Side-chain changes in a nanobody against a DUF2059 protein

The target was a DUF2059 domain-containing protein from Pseudomonadota.

Target sequence: MLATCTTVALAWAGHAVAAETPMVTGEQWTKSSEDVKKAYLIGMVNLMQVEVAYGGNNPPSDAQSFLPRLAKGLQGQTLDSVREGLNRWYGANPGRLQRPVLETIWFEMAVPGLKK

Starting nanobody, numbered sequentially along the chain: QVQLQESGGGLVQAGGSLRLSCAASERPVSRYSMGWYRQAPGKEREFVATIYSSGSTDYADSVKGRFTISRDNAKNTVYLQMNSLKPEDTAVYYCAAEDTFGPDDSRYWGQGTQVTVSS

Predicted complex (target, then binder):
Amino acid sequence: MLATCTTVALAWAGHAVAAETPMVTGEQWTKSSEDVKKAYLIGMVNLMQVEVAYGGNNPPSDAQSFLPRLAKGLQGQTLDSVREGLNRWYGANPGRLQRPVLETIWFEMAVPGLKK
Amino acid sequence: QVQLQESGGGLVQAGGSLRLSCAASERPVSRYSMGWYRQAPGKEREFVATIYSSGSTDYADSVKGRFTISRDNAKNTVYLQMNSLKPEDTAVYYCAAEDTFGPDDSRYWGQGTQVTVSS
């Protein structure tokens, strides 16, 4: 879980599970119930919590670590505010439904939170 | 930091085709969501097409069915195939890159390439 865990998604990208599971998109998001949307976000948040707890007193030496930056950028957000923000963004951008949900969270919510 | 250079613009008659290229350097295009935008004189820059890092694509309604975005990771290049061109497609076309999950939190633009469609 140590070094391989920080790169497991990237280094493990050639493995069957990571390579064959497509990213959830706005199309799938907008078709999902609010409970399914919340469950998706809980999964993301739990992974962030594990990564942050693992690196707690020994933060990553590489400023390029995605999960700690995502967690920092989403400070002050709740599961509901992220879910509602995604609903709003895809509702306002019906020509962008193939955008991966994680990309939308990152650029539209987390990055603005990093600048504050 | 990714650097983008567009090419392939020019003058074409209505009904014709052009293929725009966006060559990237310093970073692989597969890391980015790569897009095309266009700006006609006196108008705001508008979305045309995007290919996400996942390989999925989106198109503006005005170009759907006529334009195709694609990516060649080996050549580090993104393409916009433009078919059935109309005078309304006349604009400067810009390539854009968004760093999906990296330290860059900005959108990067190329210099633009002119497309002129004559009637």

All structures and binding outcomes here came from prediction, not from measurement.

1. The first design carried T100F in CDR3. The threonine had packed against and hydrogen-bonded to target E103, with its backbone bonded to target W106. The change was predicted to stabilize binding, and this design replaced the start as the reference. The phenylalanine lay against target F66, L102, E103, W106 and F107, a largely nonpolar patch that probably suited a ring better than a small polar group.

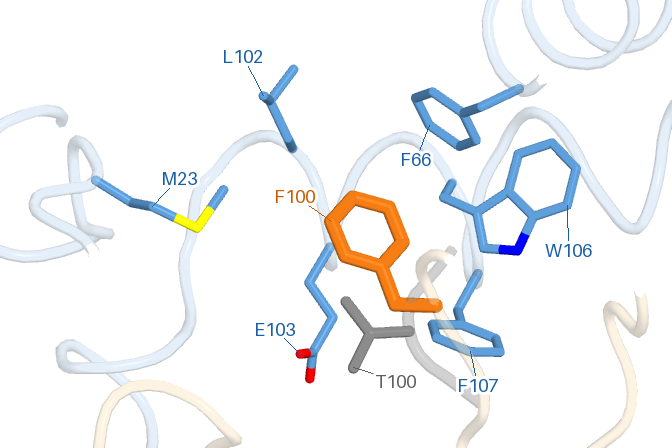
T100F, with the old side chain gray, the new one orange, and target residues including F66, E103, W106 and F107 blue. Dashes in these pictures mark polar contacts in a single prediction; the discussion ignores those that don't recur across predictions.

2. Next came S54G/F100P/P103D. Binder S54 had lacked a steady contact, F100 had covered the nonpolar patch, and the P103 backbone had hydrogen-bonded to target R69. Predicted affinity hardly moved, and the reference stayed. The new proline touched only target E103, the glycine grazed target M23, and the aspartate formed a salt bridge with R69, perhaps offsetting the lost packing.

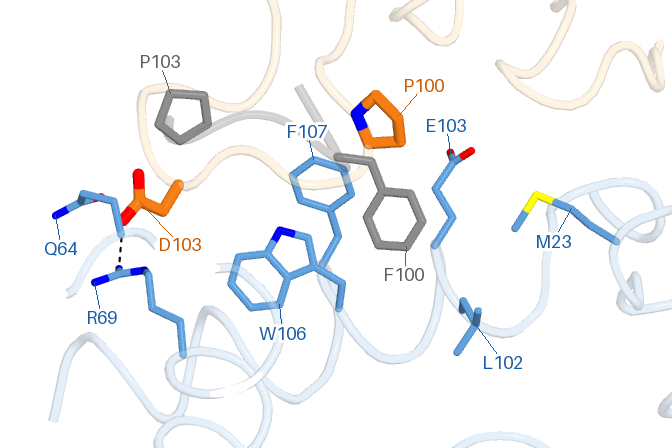
F100P and P103D near target R69, E103, W106 and F107.

3. D58V replaced a CDR2 aspartate that lay against target G95, R96 and Q98 and hydrogen-bonded to the target backbone at Q98 and R99. The design was predicted to bind far more weakly and was set aside. No reliable pose emerged, but valine's side chain cannot accept hydrogen bonds, which may explain the loss.

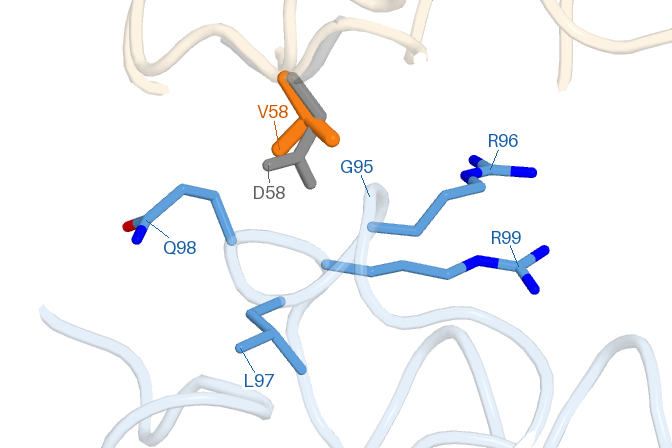
D58V laid onto the reference pose, beside target G95 through R99.

4. F100I/D104P/R107K altered CDR3, where F100 had covered the nonpolar patch, D104 had brushed target R69, and R107 had sat near the similarly charged target R99. The combination was computed to be affinity-neutral and was not kept. The isoleucine held the patch except for target F107, which the lysine grazed, and the proline met target L114. An aromatic ring thus seemed dispensable at binder position 100.

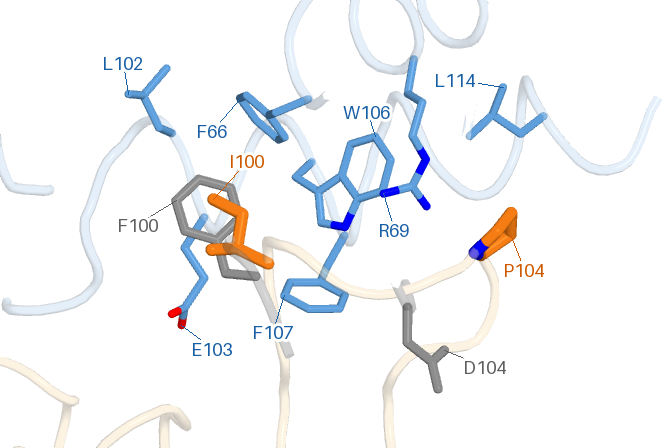
F100I and D104P with target F66, R69, W106 and L114.

5. Y59W enlarged a CDR2 residue that only skimmed target G95. The predicted effect on binding was neutral, leaving the reference in place. Tryptophan made the same glancing contact, so its extra surface apparently went unused.

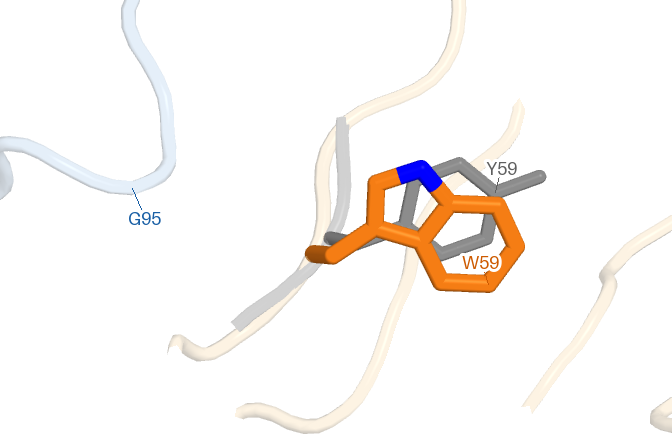
Y59W beside target G95.

6. D104E lengthened a CDR3 side chain that had lightly touched target R69. Modelled affinity stayed about level, and the change was dropped. The glutamate reached target L114 and binder D105 paired with target K115, while binder P103 lost its backbone bond to R69. These shifts may have cancelled.

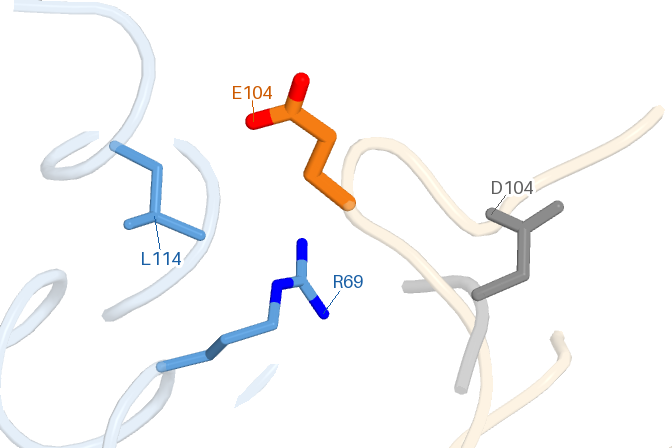
D104E near target R69 and L114, with the old binder laid onto the new pose.

7. S56H replaced a CDR2 serine in marginal contact with target Q98. The design was expected to bind about as strongly as the reference, which was retained. Histidine packed against Q98 and binder D105 formed a salt bridge with target K115, but these added contacts brought no evident benefit.

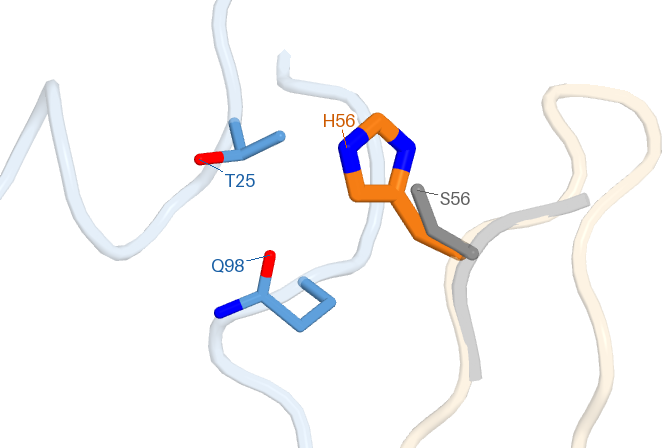
S56H with target T25 and Q98.

8. S106G removed a CDR3 side chain that had no consistent target contact. The change enhanced predicted affinity, and this design became the reference. The glycine only grazed target F107, while binder D105 gained the salt bridge to target K115 and binder Y52 lost a hydrogen bond to target R96. That bridge had also appeared in neutral designs, so the contacts did not explain the gain. Glycine may have let the loop settle more easily.

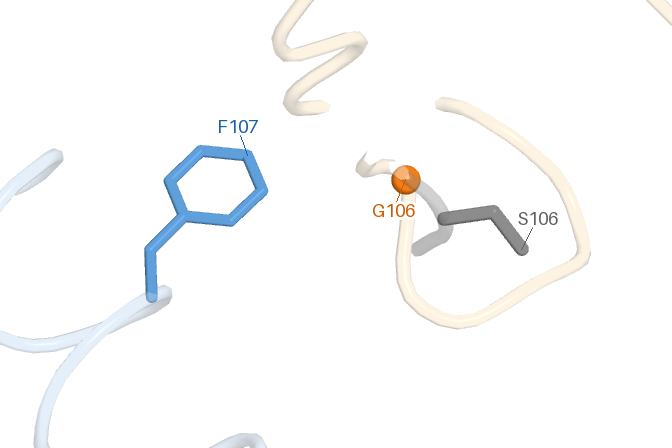
S106G beside target F107.

9. Y32I/S53F/F100P changed all three CDRs. Binder Y32 and S53 had made no lasting contacts, whereas F100 had rested on target F66, L102, E103 and W106. The set was predicted to stabilize binding and was carried into a new reference. The isoleucine stayed clear of the target, the phenylalanine packed against target M23, P100 and E103, and the proline met target F66, W106 and F107. Binder S56 and D58 also gained hydrogen bonds to the target backbone. The new ring plausibly helped by burying more surface, although none of the three changes was tested alone.

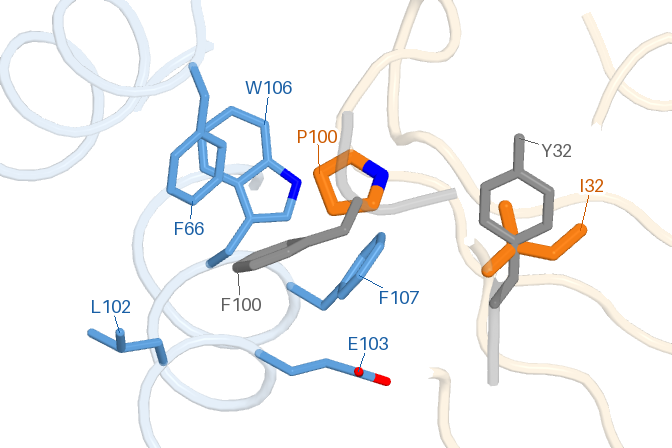
F100P and Y32I, with target F66, L102, E103, W106 and F107.

10. The next design combined D58S/Y59F/R107Q. Binder D58 had bonded to the backbone of target L97, Q98 and R99, and binder Y59 had skimmed target G95. Binder R107 had packed against target F107 and paired with target E108. Predicted affinity fell steeply, and the reference stood. The serine scarcely reached the target loop, the phenylalanine still skimmed G95, and the glutamine had no steady partner. Lost polar contacts at both 58 and 107 could have contributed.

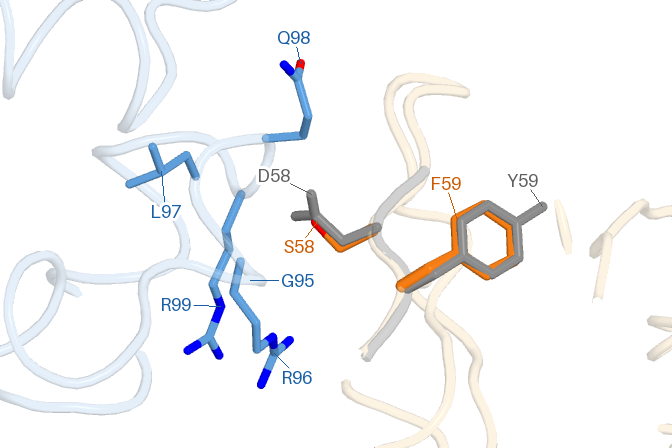
D58S and Y59F along target G95 through R99.

11. D58H exchanged the same backbone-binding aspartate on its own. The design was computed to bind far more weakly than the reference and was discarded. Its pose was too uncertain to assign contacts, but a bulky, mostly neutral ring was probably a poor substitute for a compact carboxylate.

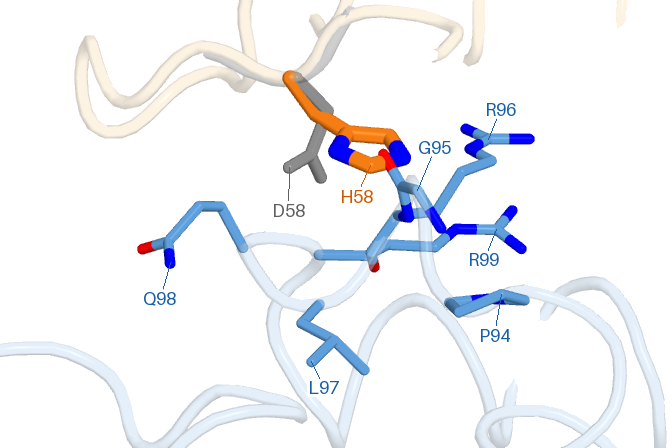
D58H laid onto the reference pose, beside target P94 through R99.

12. D58E lengthened that aspartate, which gripped the target backbone from L97 to R99, by one methylene. The change reduced predicted affinity and was not adopted. Glutamate kept the bonds to target L97 and Q98 and added a salt bridge with target R96, but lost the bond to R99, and binder S56 lost its bond to Q98. The milder penalty than with valine or histidine suggested that the carboxylate mattered, and that its reach did too.

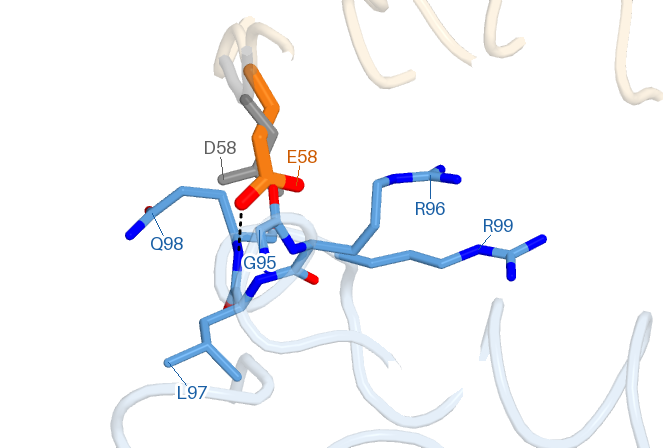
D58E with target R96, L97, Q98 and R99.

13. R107W replaced the CDR3 arginine that lay on target F107 and paired with target E108, close to target R99. The predicted effect was destabilizing for binding, so arginine stayed. Tryptophan kept only the packing on F107. Losing the salt bridge apparently outweighed any relief from repulsion by R99.

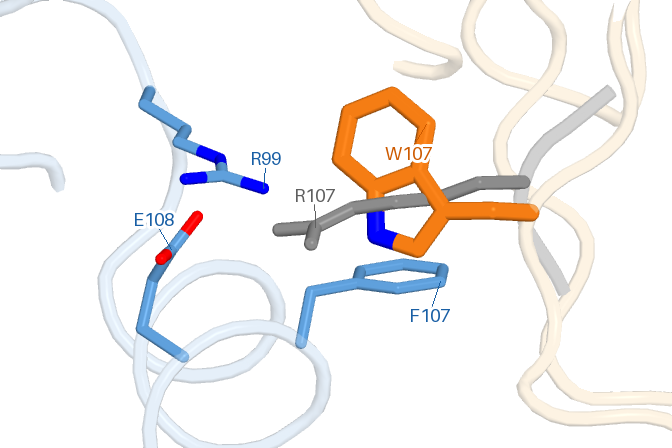
R107W among target R99, F107 and E108.

14. F53V/E98D/D105V altered three contacting residues. Binder F53 had covered target M23, P100 and E103, while binder E98 and D105 had formed salt bridges with target R99 and K115, respectively. Computed affinity moved downward, and the reference was unchanged. Binder V53 lost contact, D98 kept its bridge, and V105 traded its bridge for packing on target R69, W106 and V111. Binder S56 and D58 also lost bonds to the target backbone, and the cost could not be assigned to one change.

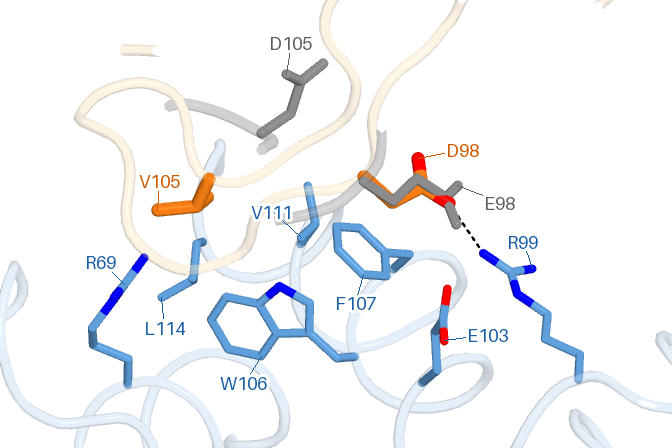
E98D and D105V with target R69, R99, W106 and V111.

15. Y59N shrank the CDR2 tyrosine that brushed target G95. The design was predicted to bind about as well as the reference and did not replace it. Asparagine brushed G95 too, again suggesting that this side chain contributed little to the interface.

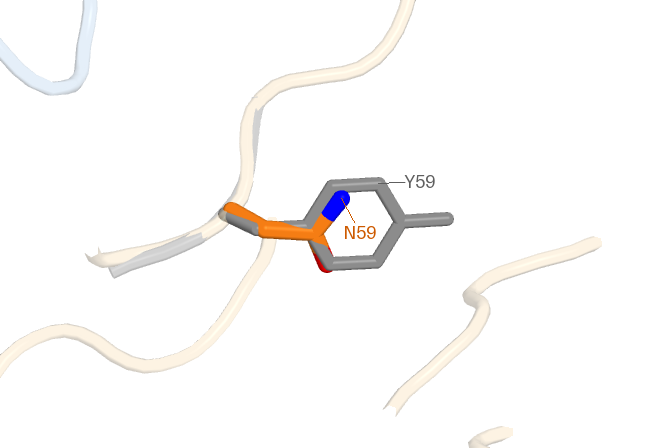
Y59N, with no target residue near enough to be drawn.

16. E98Q/P100I/R107P changed CDR3. Binder E98 and R107 had paired with target R99 and E108, respectively, and binder P100 had touched target F66, W106 and F107. The combination reduced modelled affinity and was left behind. The glutamine made a hydrogen bond to R99 in place of the salt bridge, the isoleucine missed F66, and the new proline made no stable contact. Removing both charge pairs was a plausible cause, though proline might also have strained the loop.

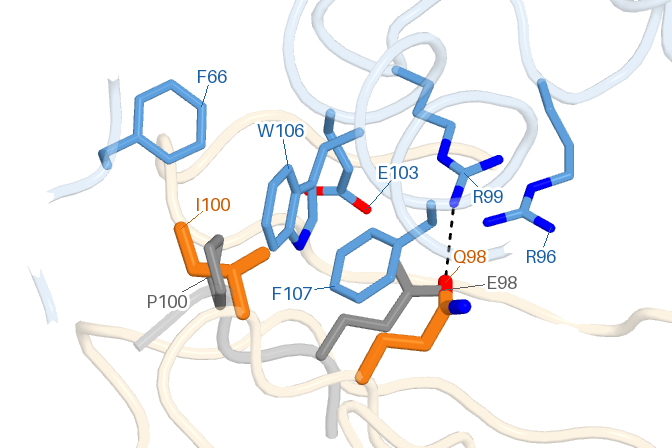
P100I and E98Q near target F66, R99, W106 and F107.

17. Y52L replaced a CDR2 tyrosine that hydrogen-bonded to target R96 and lay along target Q98, R99 and P100. The design was expected to bind more weakly than the reference, so tyrosine stayed. Leucine kept the packing but not the hydrogen bond, and binder S56 and D58 lost bonds to the target backbone. The tyrosine probably supplied a useful hydroxyl and helped position its neighbours.

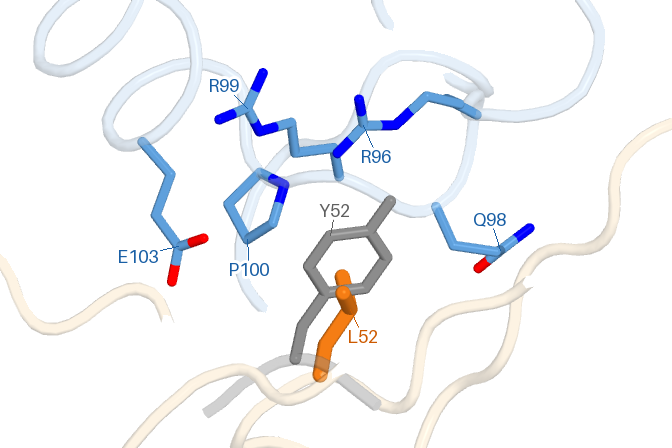
Y52L against target R96, Q98, R99 and P100.

The best design overall was design 9, which differed from the start by Y32I/S53F/T100P/S106G. It was predicted to bind far more strongly than the start, and its interface was modelled with confidence.

Final sequence: QVQLQESGGGLVQAGGSLRLSCAASERPVSRISMGWYRQAPGKEREFVATIYFSGSTDYADSVKGRFTISRDNAKNTVYLQMNSLKPEDTAVYYCAAEDPFGPDDGRYWGQGTQVTVSS

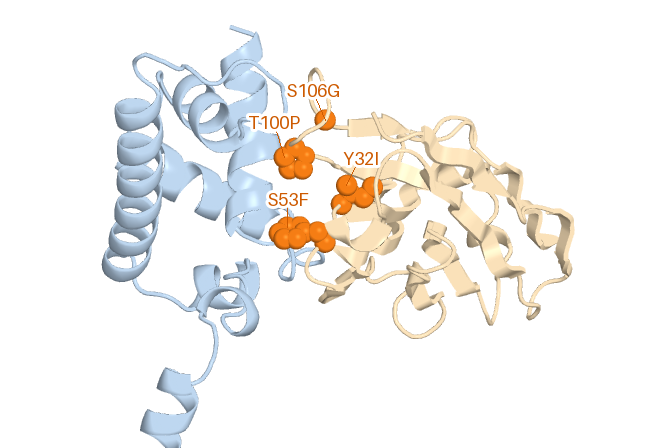
The final complex, with the target pale blue, the binder pale orange, and side chains that differ from the start as orange spheres.

The predictions favored a binder that held the target loop from G95 to P100 through CDR2. Binder position 58 called for aspartate to bond to the loop backbone, supported by tyrosine at 52. Phenylalanine at binder position 53 added packing, though it was never varied alone. Against the target's helices, the favored CDR3 had a nonpolar residue at 100, glycine at 106, and E98, D105 and R107 opposite target R99, K115 and E108. Binder positions 56, 59 and 104 tolerated the changes tried. The predictions argued against replacing binder D58, even with glutamate, against leucine at 52 or tryptophan at 107, and against combinations that stripped CDR3 of its salt bridges.